The binder covers a patch of β-strands and adjoining loops on its target, a nucleotidyltransferase, whose sequence here may represent a single domain. The binder is a helical miniprotein of 93 residues.

Target: MAPTATDPTATLWLVDGTPTRLVYAGRRWRVTDTPTHLEGPGWSAPLEPHEPAAGWRLQATDTAGASFVFDVYRVGDAWHVHRSYG

Starting binder: HIRVSKLSLKTRAEIRKLIREFRRYLAEASEADRKGDMKRAKVDARDAAELLVRIYRRAGISASAEELLEAFRPYLSEEILREVMEALREALQ

All structures and outcomes below are computed, and none is measured in an experiment. Each mutant is built from and compared with the template, meaning the best design up to that point. Replacements are always in the binder.

## Mutant 1: Arg54Asn

Claim: the Arg54Asn mutant and the template are predicted to bind the target about equally. True or false?

Result: False; the mutant is predicted to bind worse. A long, positive side chain in helix 2 becomes short and neutral. Neither this mutant nor the starting design settles reliably on the target, so no contact explains the difference.

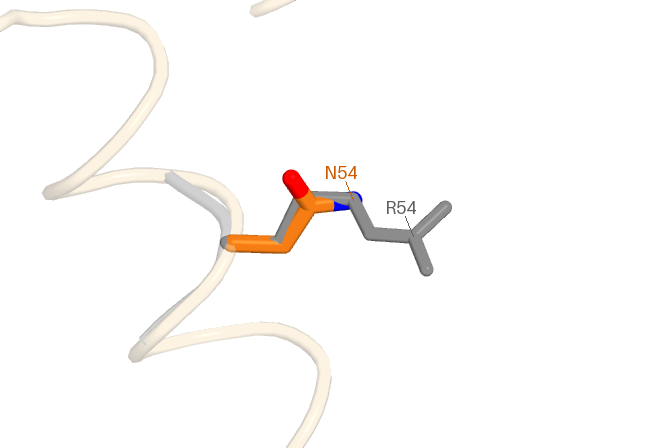
Arg54Asn, with the old binder laid onto the new pose and no target residue near enough to draw; close-ups show old side chains in gray, new ones in orange and target residues in blue. Here and below, any dashes link polar atoms that lie close in one sampled model; the discussion ignores those that don't recur across predictions.

## Mutant 2: Tyr25Phe

Is the Tyr25Phe mutant expected to keep, gain or lose binding?

Result: It is likely to lose binding. This helix 1 replacement keeps the ring and removes the hydroxyl. Placement on the target remains uncertain, so the loss cannot be tied to a particular hydrogen bond.

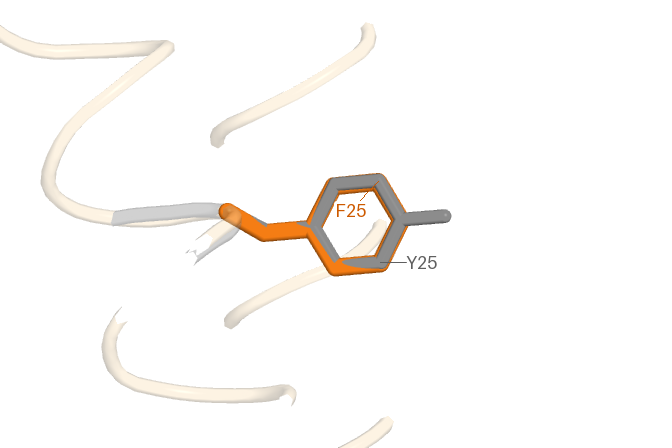
Tyr25Phe, with the old binder laid onto the new pose and no target residue near enough to draw.

## Mutant 3: Arg54Glu

Say we engineer Arg54Glu into the binder. Gain, loss, or no real change in predicted binding?

Result: Loss. The charge is reversed, and again there is no dependable complex to inspect. With both asparagine and glutamate faring worse, arginine's length or positive charge may matter here.

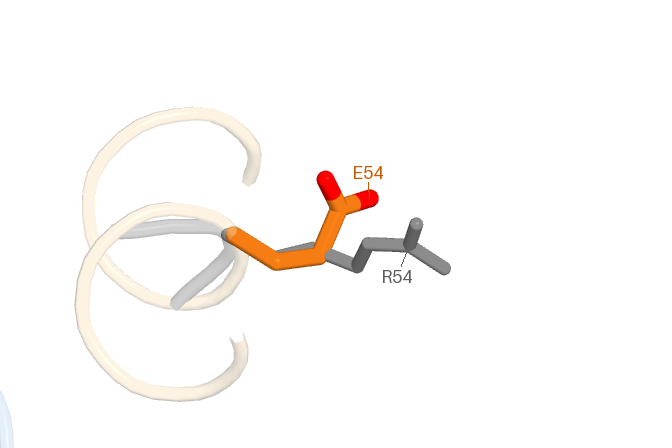
Arg54Glu, with the old binder laid onto the new pose and no target residue near enough to draw.

## Mutant 4: Lys17Glu

Can you tell whether Lys17Glu improves or worsens predicted binding?

Result: It worsens it. This charge reversal in helix 1 also leaves the binder without a well-defined position, and the cause is unclear. The starting design remains the template.

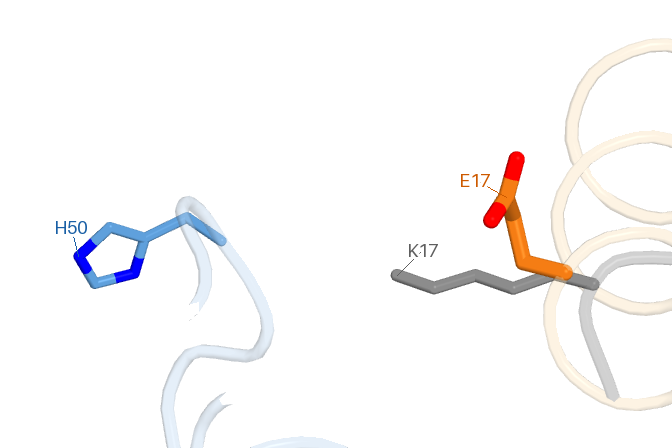
Lys17Glu, shown with target His50.

## Mutant 5: Glu28Asn

Claim: the Glu28Asn mutant and the template are predicted to bind about equally. True or false?

Result: False; the mutant is predicted to bind better. The binder now adopts a credible pose, in which Asn28 of helix 1 grazes target Thr36. So light a contact hardly explains the gain, and removing a negative charge facing a target with several nearby acidic residues may matter more. Glu28Asn is carried forward.

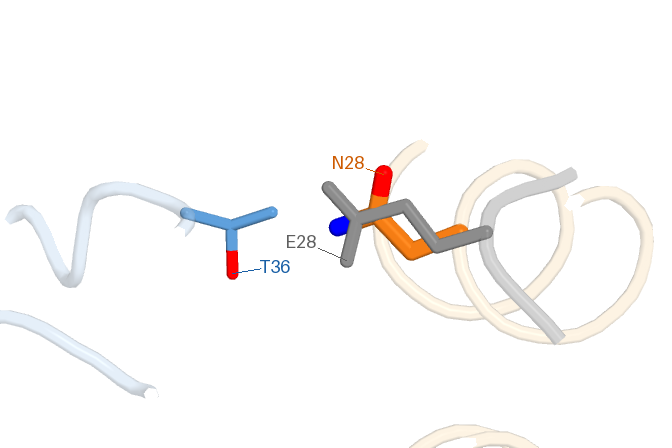
Glu28Asn, shown with target Thr36.

## Mutant 6: Asp47Tyr

Would you expect the Asp47Tyr mutant to keep, gain or lose binding?

Result: It is likely to lose a great deal. In the template, Asp47 of helix 2 forms a salt bridge with target Arg57, though it also lies near the like charge of target Asp71. With tyrosine, the pose becomes unreliable. The salt bridge seems worth more than relief from that repulsion, and the bulky ring may also fit poorly.

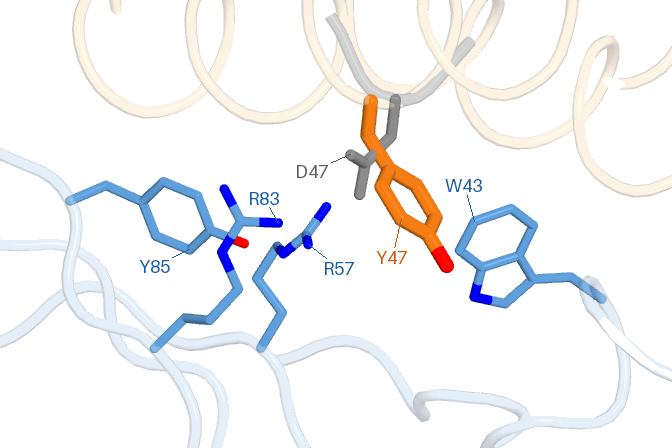
Asp47Tyr, shown with target Trp43, Arg57, Arg83 and Tyr85.

## Mutant 7: Glu21Met and Arg24Tyr

Say we put both Glu21Met and Arg24Tyr into helix 1. Gain, loss, or no real change in predicted binding?

Result: Gain. Binder Glu21 sits close to target Glu39, a pairing of like charges, whereas the uncharged, flexible Met21 rests against Glu39 and target Trp43. Tyr24 keeps the hydrogen bond that Arg24 makes to the backbone of target His37. Elsewhere, binder Asp47 is no longer close to target Asp71.

Trading repulsion for nonpolar contact is a plausible explanation, but neither replacement is tested alone, so the credit belongs to the pair. Both enter the template.

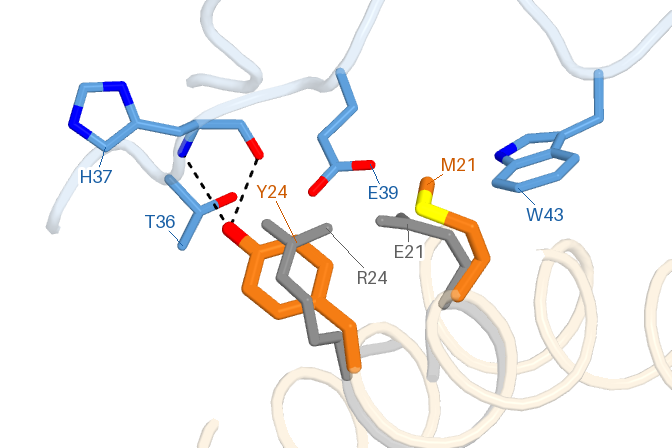
Glu21Met and Arg24Tyr, shown with target Thr36, His37, Glu39 and Trp43.

## Mutant 8: Lys39Leu

Does Lys39Leu improve or worsen predicted binding?

Result: It improves it. Lys39, in helix 2, hydrogen-bonds to the backbone of target Ser67 and Gly86 and lies against Val69 and Gly86. Leucine gives up the hydrogen bonds but keeps the packing. Those bonds may not repay the cost of drawing a charged group out of water, while leucine suits the nonpolar Val69. Lys39Leu is kept.

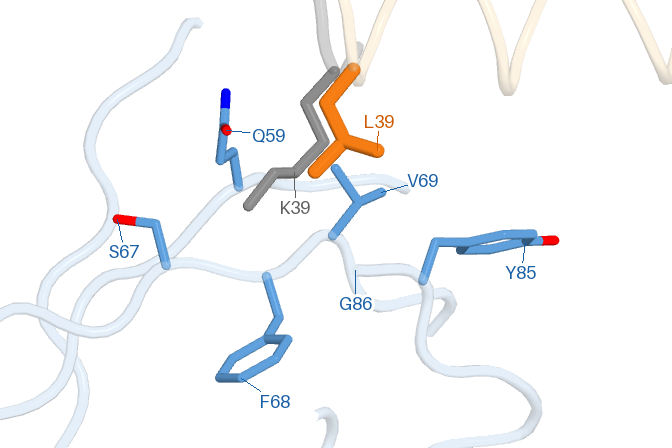
Lys39Leu, shown with target Gln59, Ser67, Phe68, Val69, Tyr85 and Gly86.

## Mutant 9: Val43Ala

Claim: the Val43Ala mutant and the template are predicted to bind about equally. True or false?

Result: False; the mutant is predicted to bind far worse. Val43 of helix 2 nestles against target Arg57 and Tyr85. With alanine, the binder no longer has a convincing placement. Valine's branched side chain probably fills a space that a lone methyl group cannot.

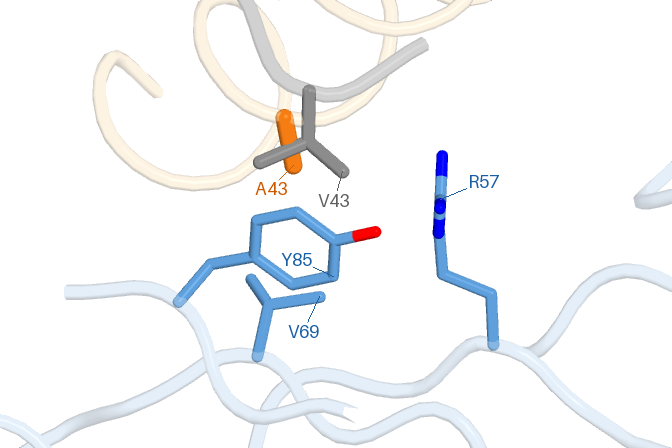
Val43Ala, shown with target Arg57, Val69 and Tyr85.

## Mutant 10: Lys17Phe and Met21Trp

Is a mutant carrying Lys17Phe and Met21Trp expected to keep, gain or lose binding?

Result: It is likely to lose heavily. In the template, Lys17 hydrogen-bonds to the backbone of target Gly42, and Met21 leans on target Trp43. With large rings at both helix 1 positions, the pose is no longer trustworthy. Phenylalanine cannot make lysine's hydrogen bond, and tryptophan may be too rigid and bulky, but their effects cannot be separated.

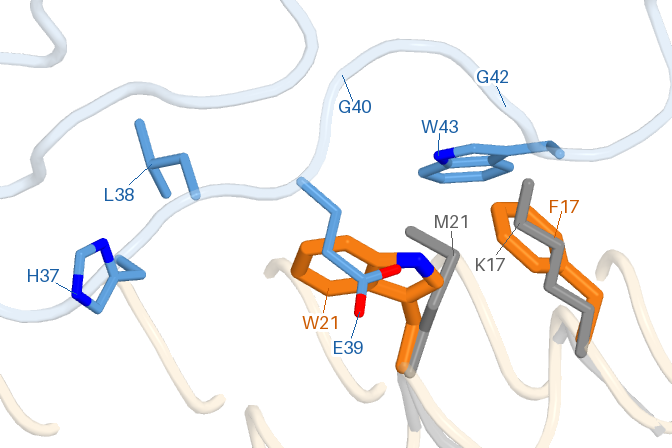
Lys17Phe and Met21Trp, with the mutant laid onto the earlier design's pose, shown with target His37, Leu38, Glu39, Gly40, Gly42 and Trp43.

## Mutant 11: Asp37Asn

Suppose we introduce Asp37Asn. Gain, loss, or no real change in predicted binding?

Result: Gain. Asp37, in the loop between helices 1 and 2, hydrogen-bonds to target Gln59 but lies near the negative target Asp33. Asparagine has almost the same shape and keeps the hydrogen bond without the charge, which probably accounts for the benefit. Binder Val43 also gains contact with target Val69. Asp37Asn joins the template.

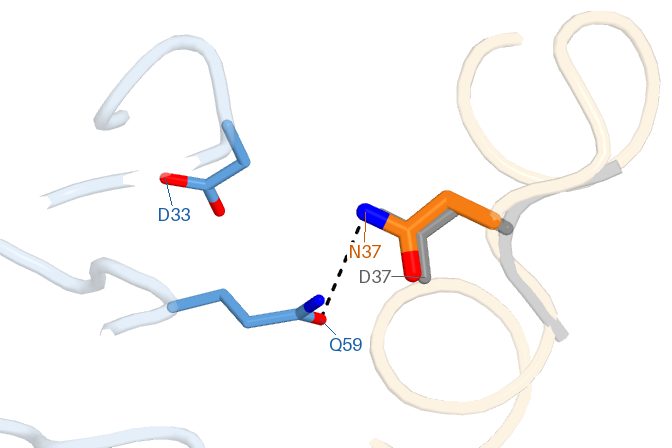
Asp37Asn, shown with target Asp33 and Gln59.

## Mutant 12: Asp44Pro and Arg54Leu

Can you tell whether Asp44Pro together with Arg54Leu improves or worsens predicted binding?

Result: The pair worsens it. Both positions are in helix 2. Asp44 forms a salt bridge with target Arg57, which proline only brushes; proline also tends to disturb a helix. Arg54 lies along target Trp43 and Ser44 and hydrogen-bonds to the Ser44 backbone, whereas leucine just reaches Trp43.

The salt bridge from binder Arg20 to target Glu39 also goes, as do the contacts of binder Leu39 with target Phe68 and binder Arg40 with target Val69. Either replacement, or both, could be responsible.

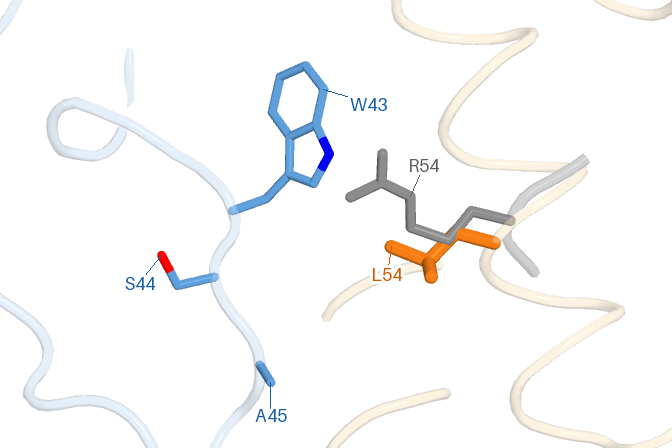
Arg54Leu, shown with target Trp43, Ser44 and Ala45.

## Mutant 13: Asp47Phe and Arg54Val

Claim: a mutant with Asp47Phe and Arg54Val is predicted to bind about as well as the template. True or false?

Result: False; it is predicted to bind worse. Asp47 touches target Trp43 and pairs with target Arg57, while phenylalanine makes only glancing contact with Arg57. Val54 has no lasting contact, giving up arginine's hold on target Trp43 and Ser44. Binder Glu50 loses touch with Trp43 too. The effects are mixed together, but they agree with the single replacements that favor keeping Asp47 and Arg54.

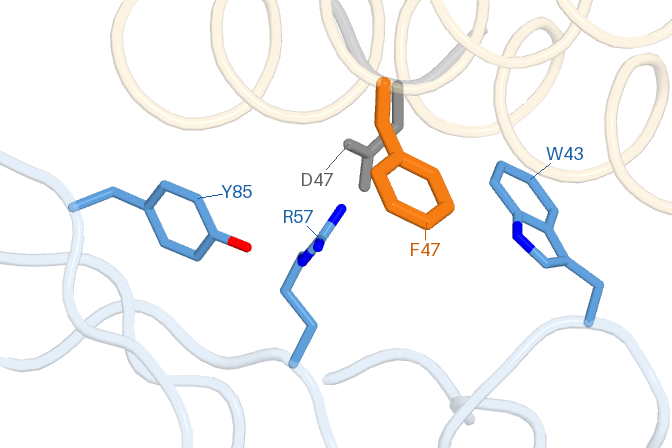
Asp47Phe, shown with target Trp43, Arg57 and Tyr85.

## Mutant 14: Val43Ala

On the present template, which includes Asn37, is Val43Ala expected to keep, gain or lose binding?

Result: It is again likely to lose a great deal. This time there is a pose to examine. Valine fits against target Arg57, Val69 and Tyr85. Alanine still meets Val69 and Tyr85, but trades the packing against Arg57 for a backbone hydrogen bond.

Binder Leu39 gains contact with target Ser67, and binder Asp47 gains a salt bridge to target Arg83 while approaching the like-charged Asp71. The binder seems to shift around the smaller side chain, and the new contacts do not make up for the lost bulk.

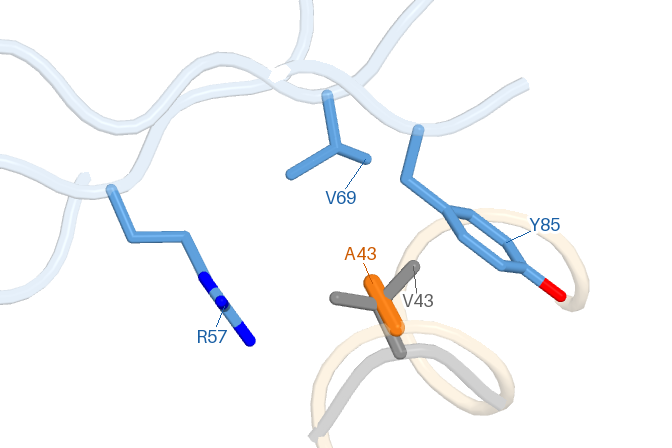
Val43Ala, shown with target Arg57, Val69 and Tyr85.

## Mutant 15: Lys17Arg

Say we engineer Lys17Arg into the binder. Gain, loss, or no real change in predicted binding?

Result: No real change. In this template, Lys17 only skims target Glu39 and Leu47, and arginine makes no persistent contact. The replacement preserves the positive charge at what seems to be the rim of the interface. The template keeps Lys17.

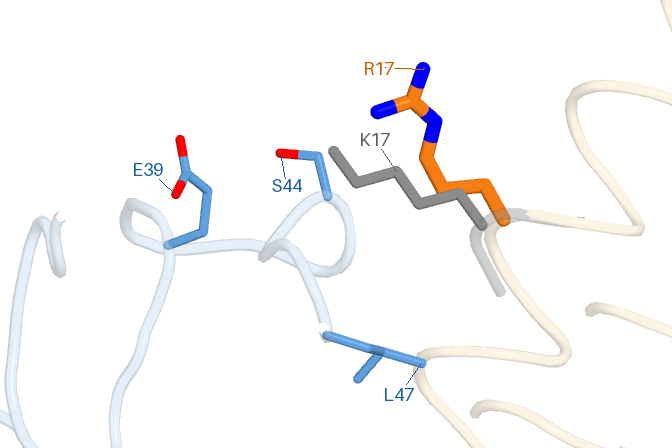
Lys17Arg, shown with target Glu39, Ser44 and Leu47.

## Mutant 16: Leu39Asn and Val43Phe

Do Leu39Asn and Val43Phe together improve or worsen predicted binding?

Result: They worsen it greatly. Leu39 rests on target Phe68 and Val69, whereas the polar asparagine meets target Tyr85 instead. Phe43 keeps valine's partners and reaches target Asp71 and Arg83 as well. Binder Arg40 gains a hydrogen bond to the backbone of target Thr34, binder Lys42 meets Tyr85, and binder Asp47 pairs with Arg83.

However, binder Arg20 loses its salt bridge to target Glu39, and binder Asn37 its hydrogen bond to target Gln59. The ring may push the binder out of position, or the loss of leucine may loosen it; this mutant cannot tell us which. Added contacts need not mean a better fit.

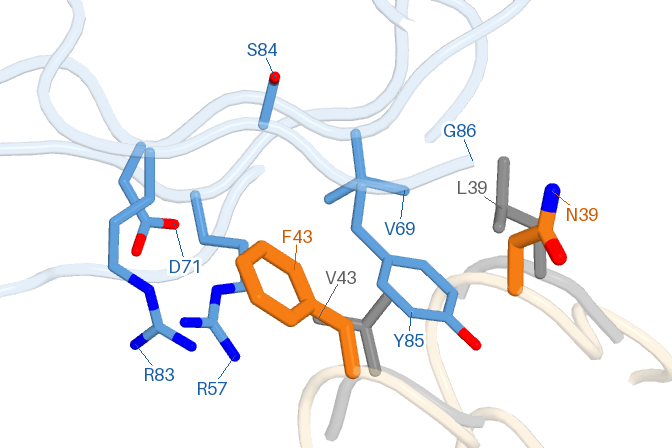
Val43Phe and Leu39Asn, shown with target Arg57, Val69, Asp71, Arg83, Ser84, Tyr85 and Gly86.

## Mutant 17: Asn28Leu

Claim: the Asn28Leu mutant and the template are predicted to bind about equally. True or false?

Result: False; the mutant is predicted to bind worse. Both side chains sit against target Thr36, so the contacts do not explain the loss. Since asparagine outperforms both glutamate and leucine, this position may prefer a small, polar, uncharged residue.

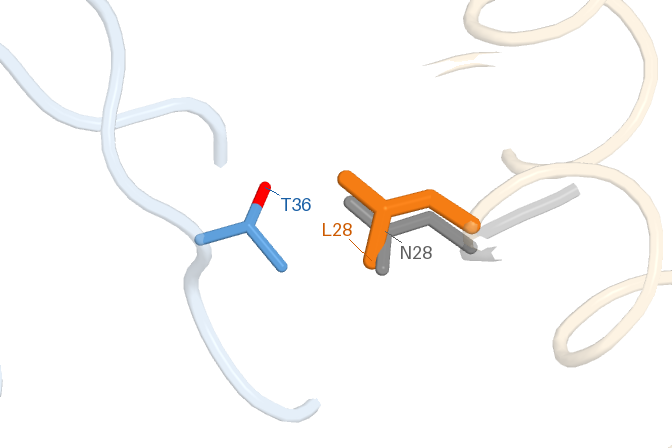
Asn28Leu, shown with target Thr36.

## Mutant 18: Glu14Phe

Would you expect the Glu14Phe mutant to keep, gain or lose binding?

Result: It is likely to keep it. Neither side chain at this helix 1 position holds a consistent contact with the target, which is probably why so large a chemical change matters so little. The template keeps Glu14.

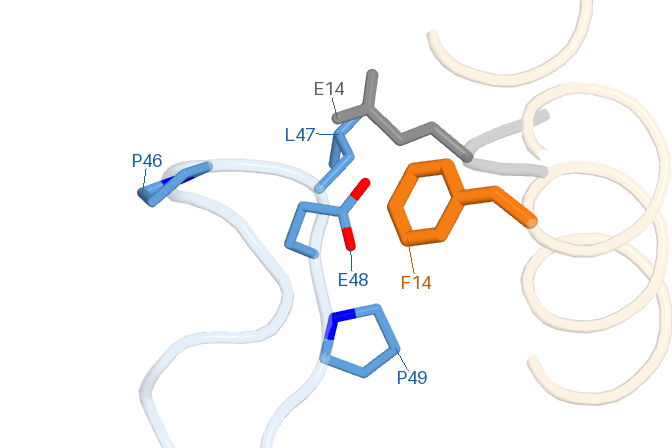
Glu14Phe, shown with target Pro46, Leu47, Glu48 and Pro49.

## Mutant 19: Leu18Arg

Suppose we introduce Leu18Arg. Gain, loss, or no real change in predicted binding?

Result: No real change. Leu18, in helix 1, does not engage the target steadily, and arginine only grazes target Trp43. The salt bridge from binder Arg20 to target Glu39 disappears without a clear cost, suggesting that it is not essential. The template keeps Leu18.

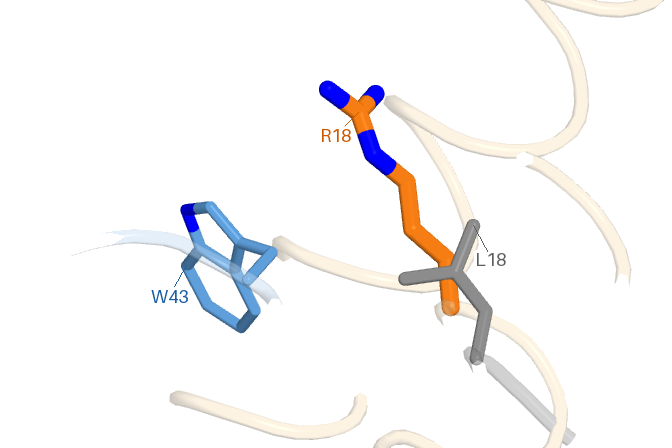
Leu18Arg, shown with target Trp43.

## The best design

The best design is mutant 11, which carries Glu21Met, Arg24Tyr, Glu28Asn, Asp37Asn and Lys39Leu. It is predicted to bind far better than the starting design, and its interface is modelled with confidence.

Final binder: HIRVSKLSLKTRAEIRKLIRMFRYYLANASEADRKGNMLRAKVDARDAAELLVRIYRRAGISASAEELLEAFRPYLSEEILREVMEALREALQ

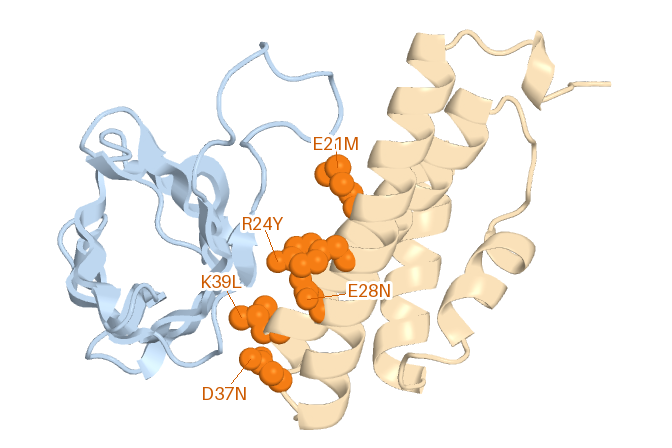
The whole final complex, with the target in pale blue, the binder in pale orange and the side chains that differ from the start as orange spheres.

## What this target wants

The predictions favor a close nonpolar fit from helix 2 onto the target's strands. Binder Leu39 covers target Phe68 and Val69, and binder Val43 sits against target Arg57, Val69 and Tyr85. Position 43 has the clearest need for a branched side chain, since alanine is costly on two templates.

Around this core, they favor complementary charges. Binder Asp44 and Asp47 pair with target Arg57, while binder Arg40 pairs with target Asp33 and hydrogen-bonds to Thr36. Target Trp43 forms a second center, surrounded by binder Met21, Asp47, Glu50, Leu51 and Arg54. Position 54 does best with arginine, which also reaches the backbone of target Ser44.

Along helix 1 and the following loop, the favored design is largely uncharged where it meets the target. Binder Tyr24 bonds to the backbone of target His37, Tyr25 lies on target Leu38, and the small amides Asn28 and Asn37 meet target Thr36 and Gln59. Binder positions 14 and 18 tolerate the changes tried, and position 17 accepts either lysine or arginine.

The predictions argue against acidic side chains near target Asp33 and Glu39, against shrinking binder Val43, and against swapping binder Asp47 or Arg54 for uncharged residues. No mutant with a large ring at binder position 17, 21, 43 or 47 fares well, although only position 47 is tested that way alone.